# Tuning a minibinder against FabZ

The target is the 3-hydroxyacyl-[acyl-carrier-protein] dehydratase FabZ from Enterococcus faecalis.

Target sequence: MKKVMTATEIMEMIPNRYPICYIDYVDEIIPNEKIIATKNVTINEEFFQGHFPGNPTMPGVLIIEALAQVGSILILKMDQFEGETAYIGGINKAKFRQKVVPGDVLKLHFEIVKLRDFVGIGKATAYVEDKKVCECELTFIVGR

Starting binder: SEIERILRQAEELEAQIEEGSFDLDLFLEWVYNVLESDTEESDEIWDRYFPRLGEAARERLSQ

Backbone model:
């Protein structure tokens, strides 16, 4: 599979770093429309230390964090928002459908479904083996 | 109704601006509600209120 952006390129674009950097590479970008990225969920994830001893499960809120990081890449690649900052603060219709465990590969989708001026709504969905594990709508605002 | 809620939220945000505050979470909720409504009425409310509310929101982000 050809990678559109590597982890190093992602780190040059968004400020997220260990232990809250949840994108290994970008698979696809359709400008102004959608992005697909990948996170490998490994036994070495920092959050497994506390969630939960003896029963490692990725916290659902961190799946949403990963989706927000993916959304930030798409938003910041838009020409009209070059050099600005995206704030992703509104979370609506969040559903957690399946546990995510070590060994899983997350496919992280973010699609801009409404954009008006410098605000919008993105549809975010995470998959493991083509099954939805998490979905929500994220409201965003862009500014300096 | 949804339109009544959208109007109340916009007027609350304007009142906050007059008092020197601005609740960014309420603004984002208002944005979500207006964009999801997607009617002529919600568009008119957007055109009326967004110029002032949007500017206030962006000023909040730069702090």
């Amino acid at each position: 599979m050809k990678k559109v952006m590597t982890a190093t390129e992602i780190m040059e674009m968004i400020p997220n770093r260990y232990p809250i950097c949840y994108i290994d590479y970008v698979d696809e970008i359709i400008p102004n429309e959608k992005i697909i990225a990948t996170k490998n969920v490994t036994i070495n994830e920092e959050f497994f230390q506390g969630h939960f001893p003896g029963n490692p499960t990725m916290p659902g809120v961190l799946i949403i964090e990963a989706l927000a990081q993916v959304g930030s890449i798409l938003i910041l690649k838009m020409d009209q928002f070059e050099g600005e900052t995206a704030y992703i603060g509104g979370i609506n219709k969040a559903k957690f459908r399946q546990k995510v465990v070590p060994g899983d590969v997350l496919k992280l989708h973010f699609e801009i479904v409404k954009l008006r001026d410098f605000v919008g709504i993105g549809k975010a969905t995470a998959y493991v083996e083509d099954k939805k594990v998490c979905e929500c709508e994220l409201t965003f605002i862009v500014g300096r | 109704s949804e339109i009544e809620r959208i109007l109340r939220q916009a007027e609350e945000l304007e009142a906050q601006i007059e008092e020197g505050s601005f609740d960014l979470d309420l603004f984002l909720e208002w944005v979500y509600n207006v964009l999801e409504s997607d009617t002529e009425e919600s568009d008119e409310i957007w055109d009326r209120y967004f110029p002032r509310l949007g500017e206030a929101a962006r000023e909040r982000l730069s702090q």

All structures and binding outcomes here are computed predictions, not measurements.

## 1. D47N/E55R/A57T

With D47N/E55R/A57T, the target is predicted to be held far more weakly than by the starting design, our first reference. On binder helix 3, D47 loses its salt bridge to target R116, while positions 55 and 57 make little contact before or after. Packing by binder helix 2 also thins. The lost bridge is a plausible cause, though the changes cannot be separated.

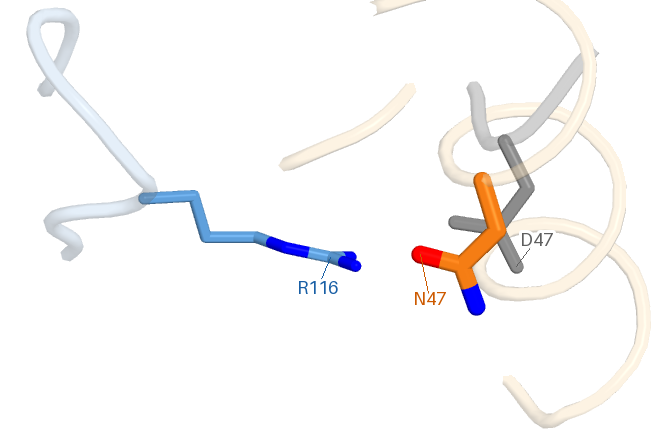
D47N beside target R116, with the old side chain in gray, the new one in orange and the target in blue. Only one of the repeated predictions is pictured each time, with dashes for its possible hydrogen bonds; some don't hold up in repeat predictions, and the text doesn't count them.

## 2. D25S/L28F

Predicted binding improves with D25S/L28F, which becomes the reference. On binder helix 2, S25 gives up a faint contact with target Y87. F28 keeps leucine's contacts with target G89 and I141 but drops Y87 and T139. A flat ring may suit the backbone exposed at a glycine, but either change could be responsible.

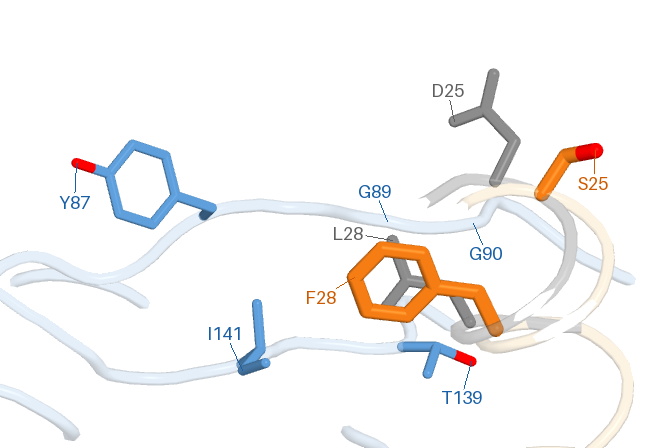
L28F and D25S with target Y87, G89, G90, T139 and I141.

## 3. V34A

In the modelled complex, V34A binds more favorably than the reference and is carried forward. Neither side chain at this helix 2 position steadily touches FabZ. Binder F27 regains packing against target V119, lost in the previous step, so the benefit may be indirect.

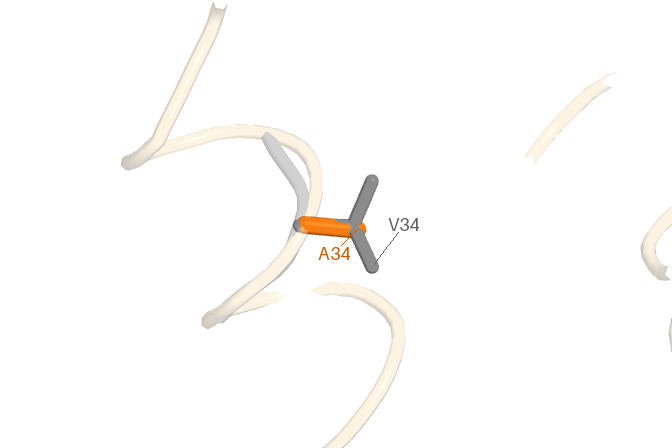
V34A, with no target residue near enough to draw.

## 4. F27M/Y32W/R58F

Adopting F27M/Y32W/R58F is expected to loosen the hold on FabZ greatly, so the reference stays. M27 loses target V119. W32 adds packing against target K93 but lacks tyrosine's hydrogen bond to E137. On helix 3, F58 keeps target G143 while losing F118 and I141. Any of these losses could contribute.

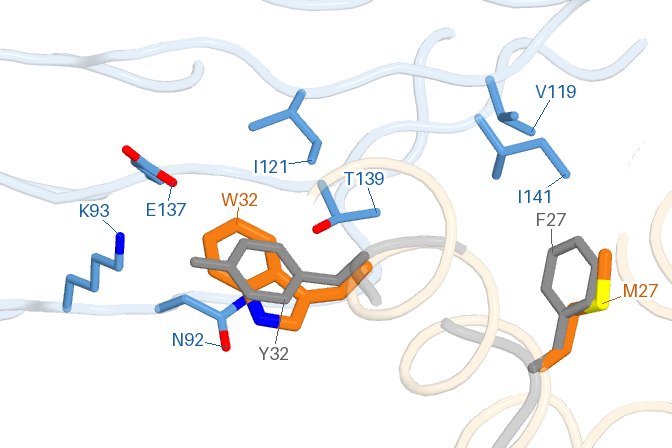
Y32W and F27M with target N92, K93, V119, I121, E137, T139 and I141.

## 5. E55A

Computed binding holds steady with E55A, which is not kept. Glutamate and alanine both only graze target F118 from helix 3, so there is probably little to lose.

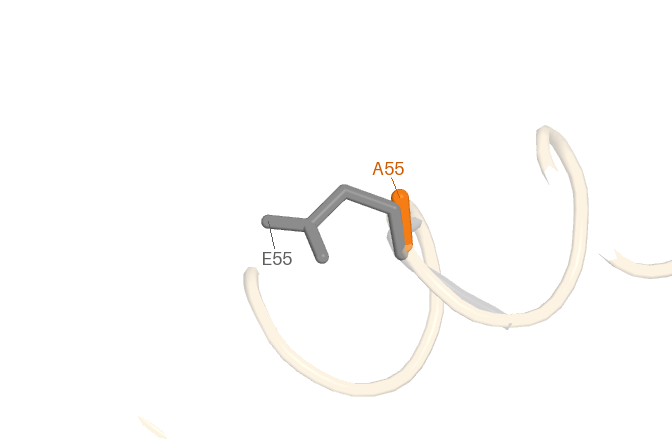
E55A, with no target residue in drawing range.

## 6. F27I

The modelled F27I candidate binds less favorably than the reference and is dropped. Isoleucine loses the ring's contact with target V119, and binder V31, one turn along helix 2, loses its packing against target T139. The shorter, branched side chain seems to lack the necessary reach or shape.

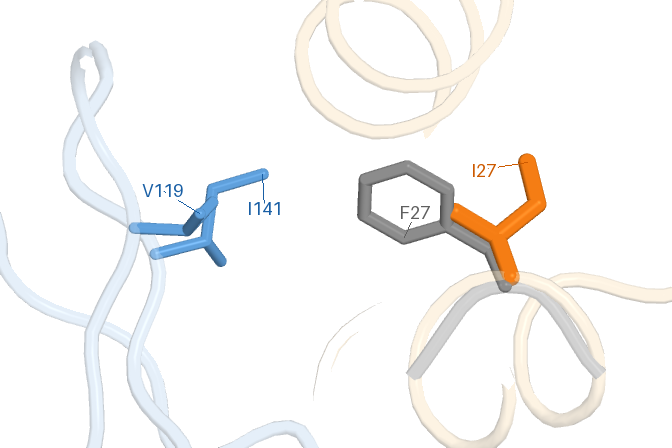
F27I with target V119 and I141.

## 7. L61I

With L61I, FabZ is predicted to be held about as tightly, and the reference stands. Near the end of binder helix 3, isoleucine keeps target I141 and adds Y87. The extra hydrophobic contact brings no clear benefit.

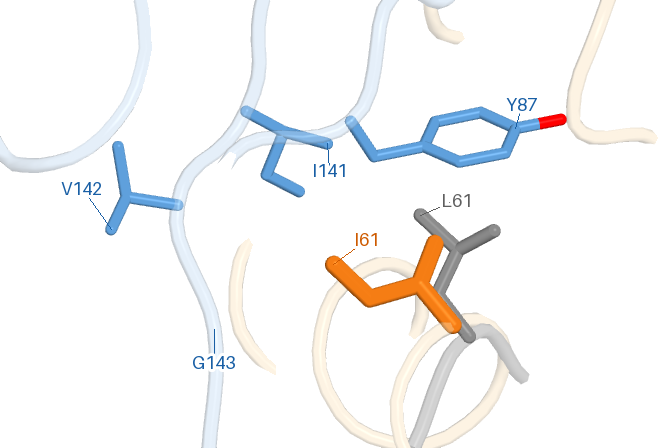
L61I with target Y87, I141, V142 and G143.

## 8. F28Y/D38I/D43A

Predicted binding deteriorates sharply with F28Y/D38I/D43A, which is discarded. Y28 still rests against target G89 and I141. However, I38 in the binder's loop loses the salt bridge to target K114, and A43 on helix 3 loses the bridge to target R116. Both now only brush these basic residues, which is the likelier cost.

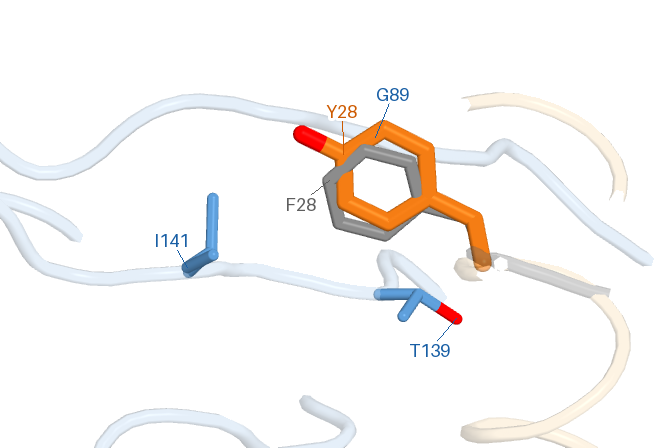
F28Y with target G89, T139 and I141.

## 9. F28L/D43E

In the computed complex, F28L/D43E binds less favorably, so the reference remains. L28 meets target G89 and I141, as phenylalanine does. E43 keeps its charge but loses the packing and salt bridge with target R116. Its extra length may misplace the acid, although removing the ring at 28 could also matter.

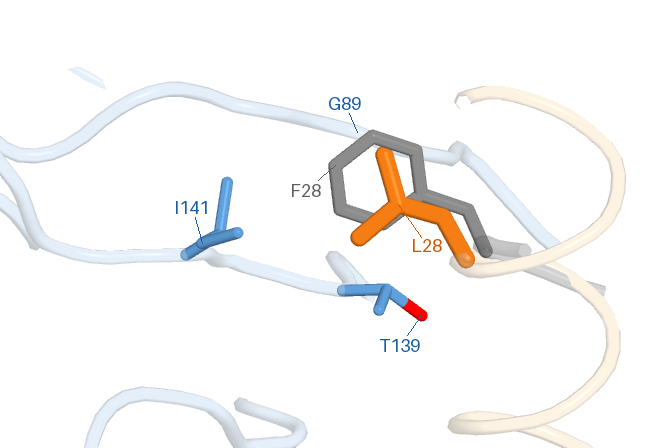
F28L with target G89, T139 and I141.

## 10. D47E

D47E is expected to leave the hold on FabZ about the same and is not adopted. Glutamate preserves the salt bridge to target R116, suggesting that this binder position tolerates either length of acid.

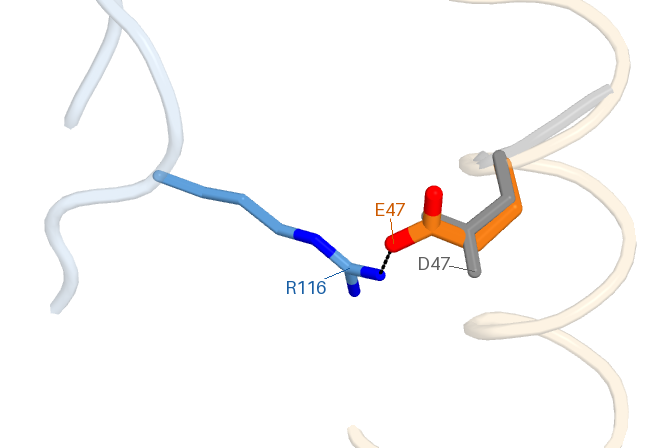
D47E beside target R116.

## 11. D43F/F50M/R58W

Computed binding falls steeply with D43F/F50M/R58W, and these helix 3 changes are dropped. F43 touches target R116 but cannot pair with its charge. M50 retains target F118 while losing D117 and V119. W58 leaves target F118 and spreads across Y87 and I141 through R144. That broader footprint apparently cannot offset the losses, which extend to helix 2 packing.

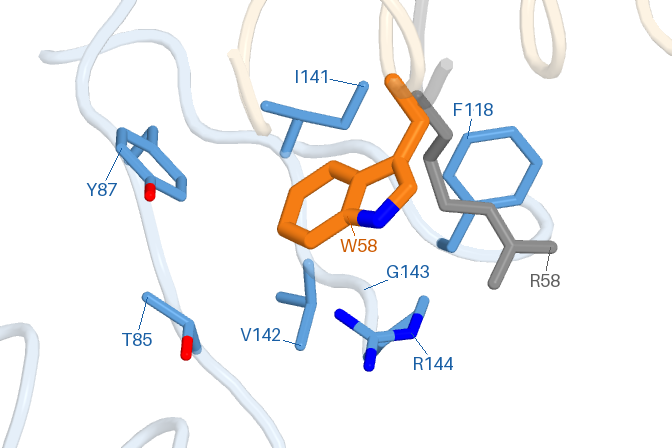
R58W with target T85, Y87, F118, I141, V142, G143 and R144.

## 12. F28Y/E36K

The modelled F28Y/E36K candidate binds about as well as the reference, which stays. Y28 preserves contact with target G89 and I141. On helix 2, K36 turns a like-charge encounter with target E137 into a salt bridge and packs against I121, but sits near positive K93. These effects may cancel, or tyrosine may mask a gain.

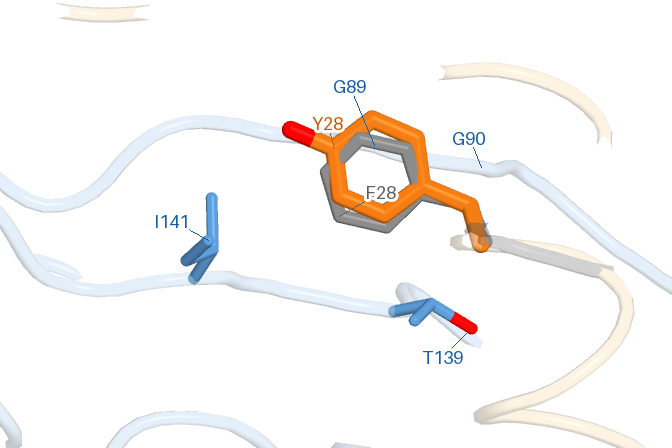
F28Y with target G89, G90, T139 and I141.

## 13. E36K/L61V/S62A

With E36K/L61V/S62A, the target is predicted to be held more tightly, making this the new reference. K36 again pairs with target E137 and touches I121, close to K93. V61 keeps target I141 and adds Y87, while A62 gains glancing contact with target Y87 and R144. Charge pairing and hydrophobic packing may both help, but no change is tested alone.

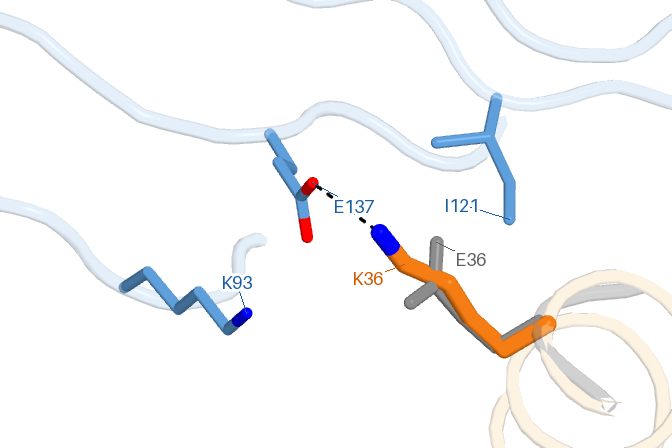
E36K with target K93, I121 and E137.

## 14. L35V

Predicted binding weakens with L35V, so leucine stays. From helix 2, it reaches target K114, R116, G120 and I121. Valine keeps only K114 and I121, and is probably too short to fill the site.

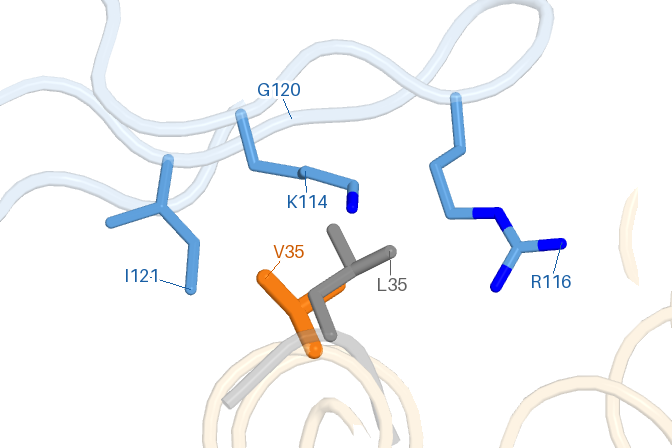
L35V with target K114, R116, G120 and I121.

## 15. D43N

In the modelled complex, D43N binds about as favorably as the reference and is not kept. Asparagine still lies against target R116, with a hydrogen bond replacing the salt bridge. A polar group at aspartate's length seems sufficient here.

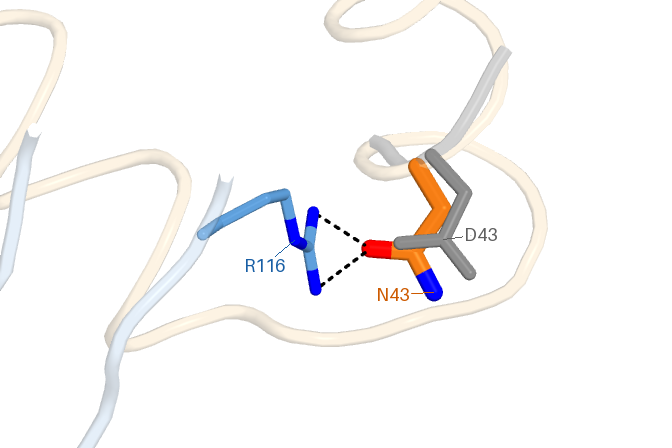
D43N beside target R116.

## 16. L35A/D38E/R58Y

Adopting L35A/D38E/R58Y is expected to weaken the hold greatly, so the reference stands. A35 loses target R116 and G120, and E38 loses the salt bridge to target K114 despite keeping its charge. Y58 retains target F118 and G143 and adds a hydrogen bond to the R144 backbone. The losses at binder positions 35 and 38 look the likelier causes.

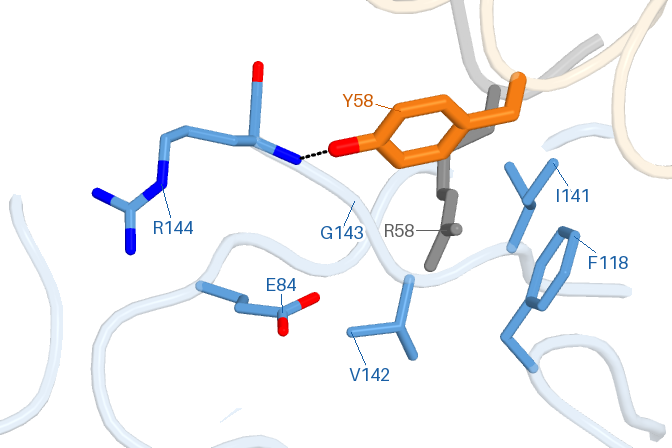
R58Y with target E84, F118, I141, V142, G143 and R144.

## The final design

The best design is candidate 13, which carries D25S/L28F/V34A/E36K/L61V/S62A. It is predicted to bind far better than the start, with a confidently modelled interface.

Final sequence: SEIERILRQAEELEAQIEEGSFDLSLFFEWVYNALKSDTEESDEIWDRYFPRLGEAARERVAQ

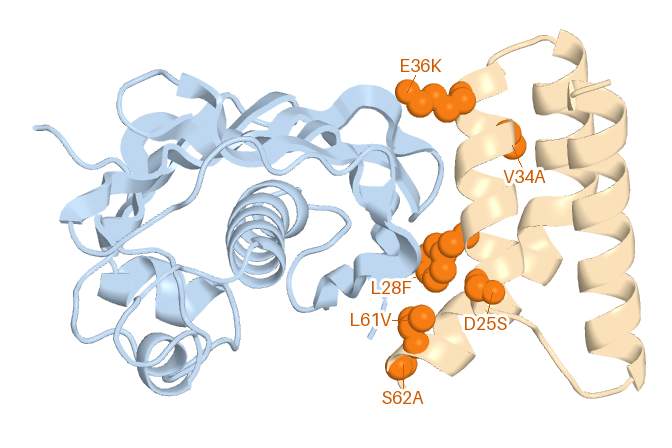
The final complex, with FabZ in pale blue, the binder in pale orange and side chains that differ from the start as orange spheres.

## What FabZ wants from a binder

The predictions favor a hydrophobic helix 2 laid against the target's strands. Binder F27 and V31 meet target V119, F28 covers target G89 and I141, and L35 reaches between target K114 and I121. Away from direct contact, alanine is preferred over valine at binder position 34.

They also favor well-placed partners for the target's charges: a short acid at binder position 38 for K114, and, for R116, aspartate or asparagine at 43 and either acid at 47. Binder Y32 and K36 offer target E137 a hydrogen bond and an opposite charge.

On helix 3, the favored design keeps aromatic W46 and F50 against the target's R116 to V119 turn, R58 against target F118 and G143, and a branched hydrophobic residue at 61 against target Y87 and I141. W46 and V31 are never varied, so their roles rest on contacts alone.

The clearest things to avoid, by these predictions, are shorter branched side chains at binder positions 27 and 35. Candidates that lose polar contacts with target K114 or R116, or put an aromatic at binder position 58, also fare poorly, though that evidence comes only from combined changes.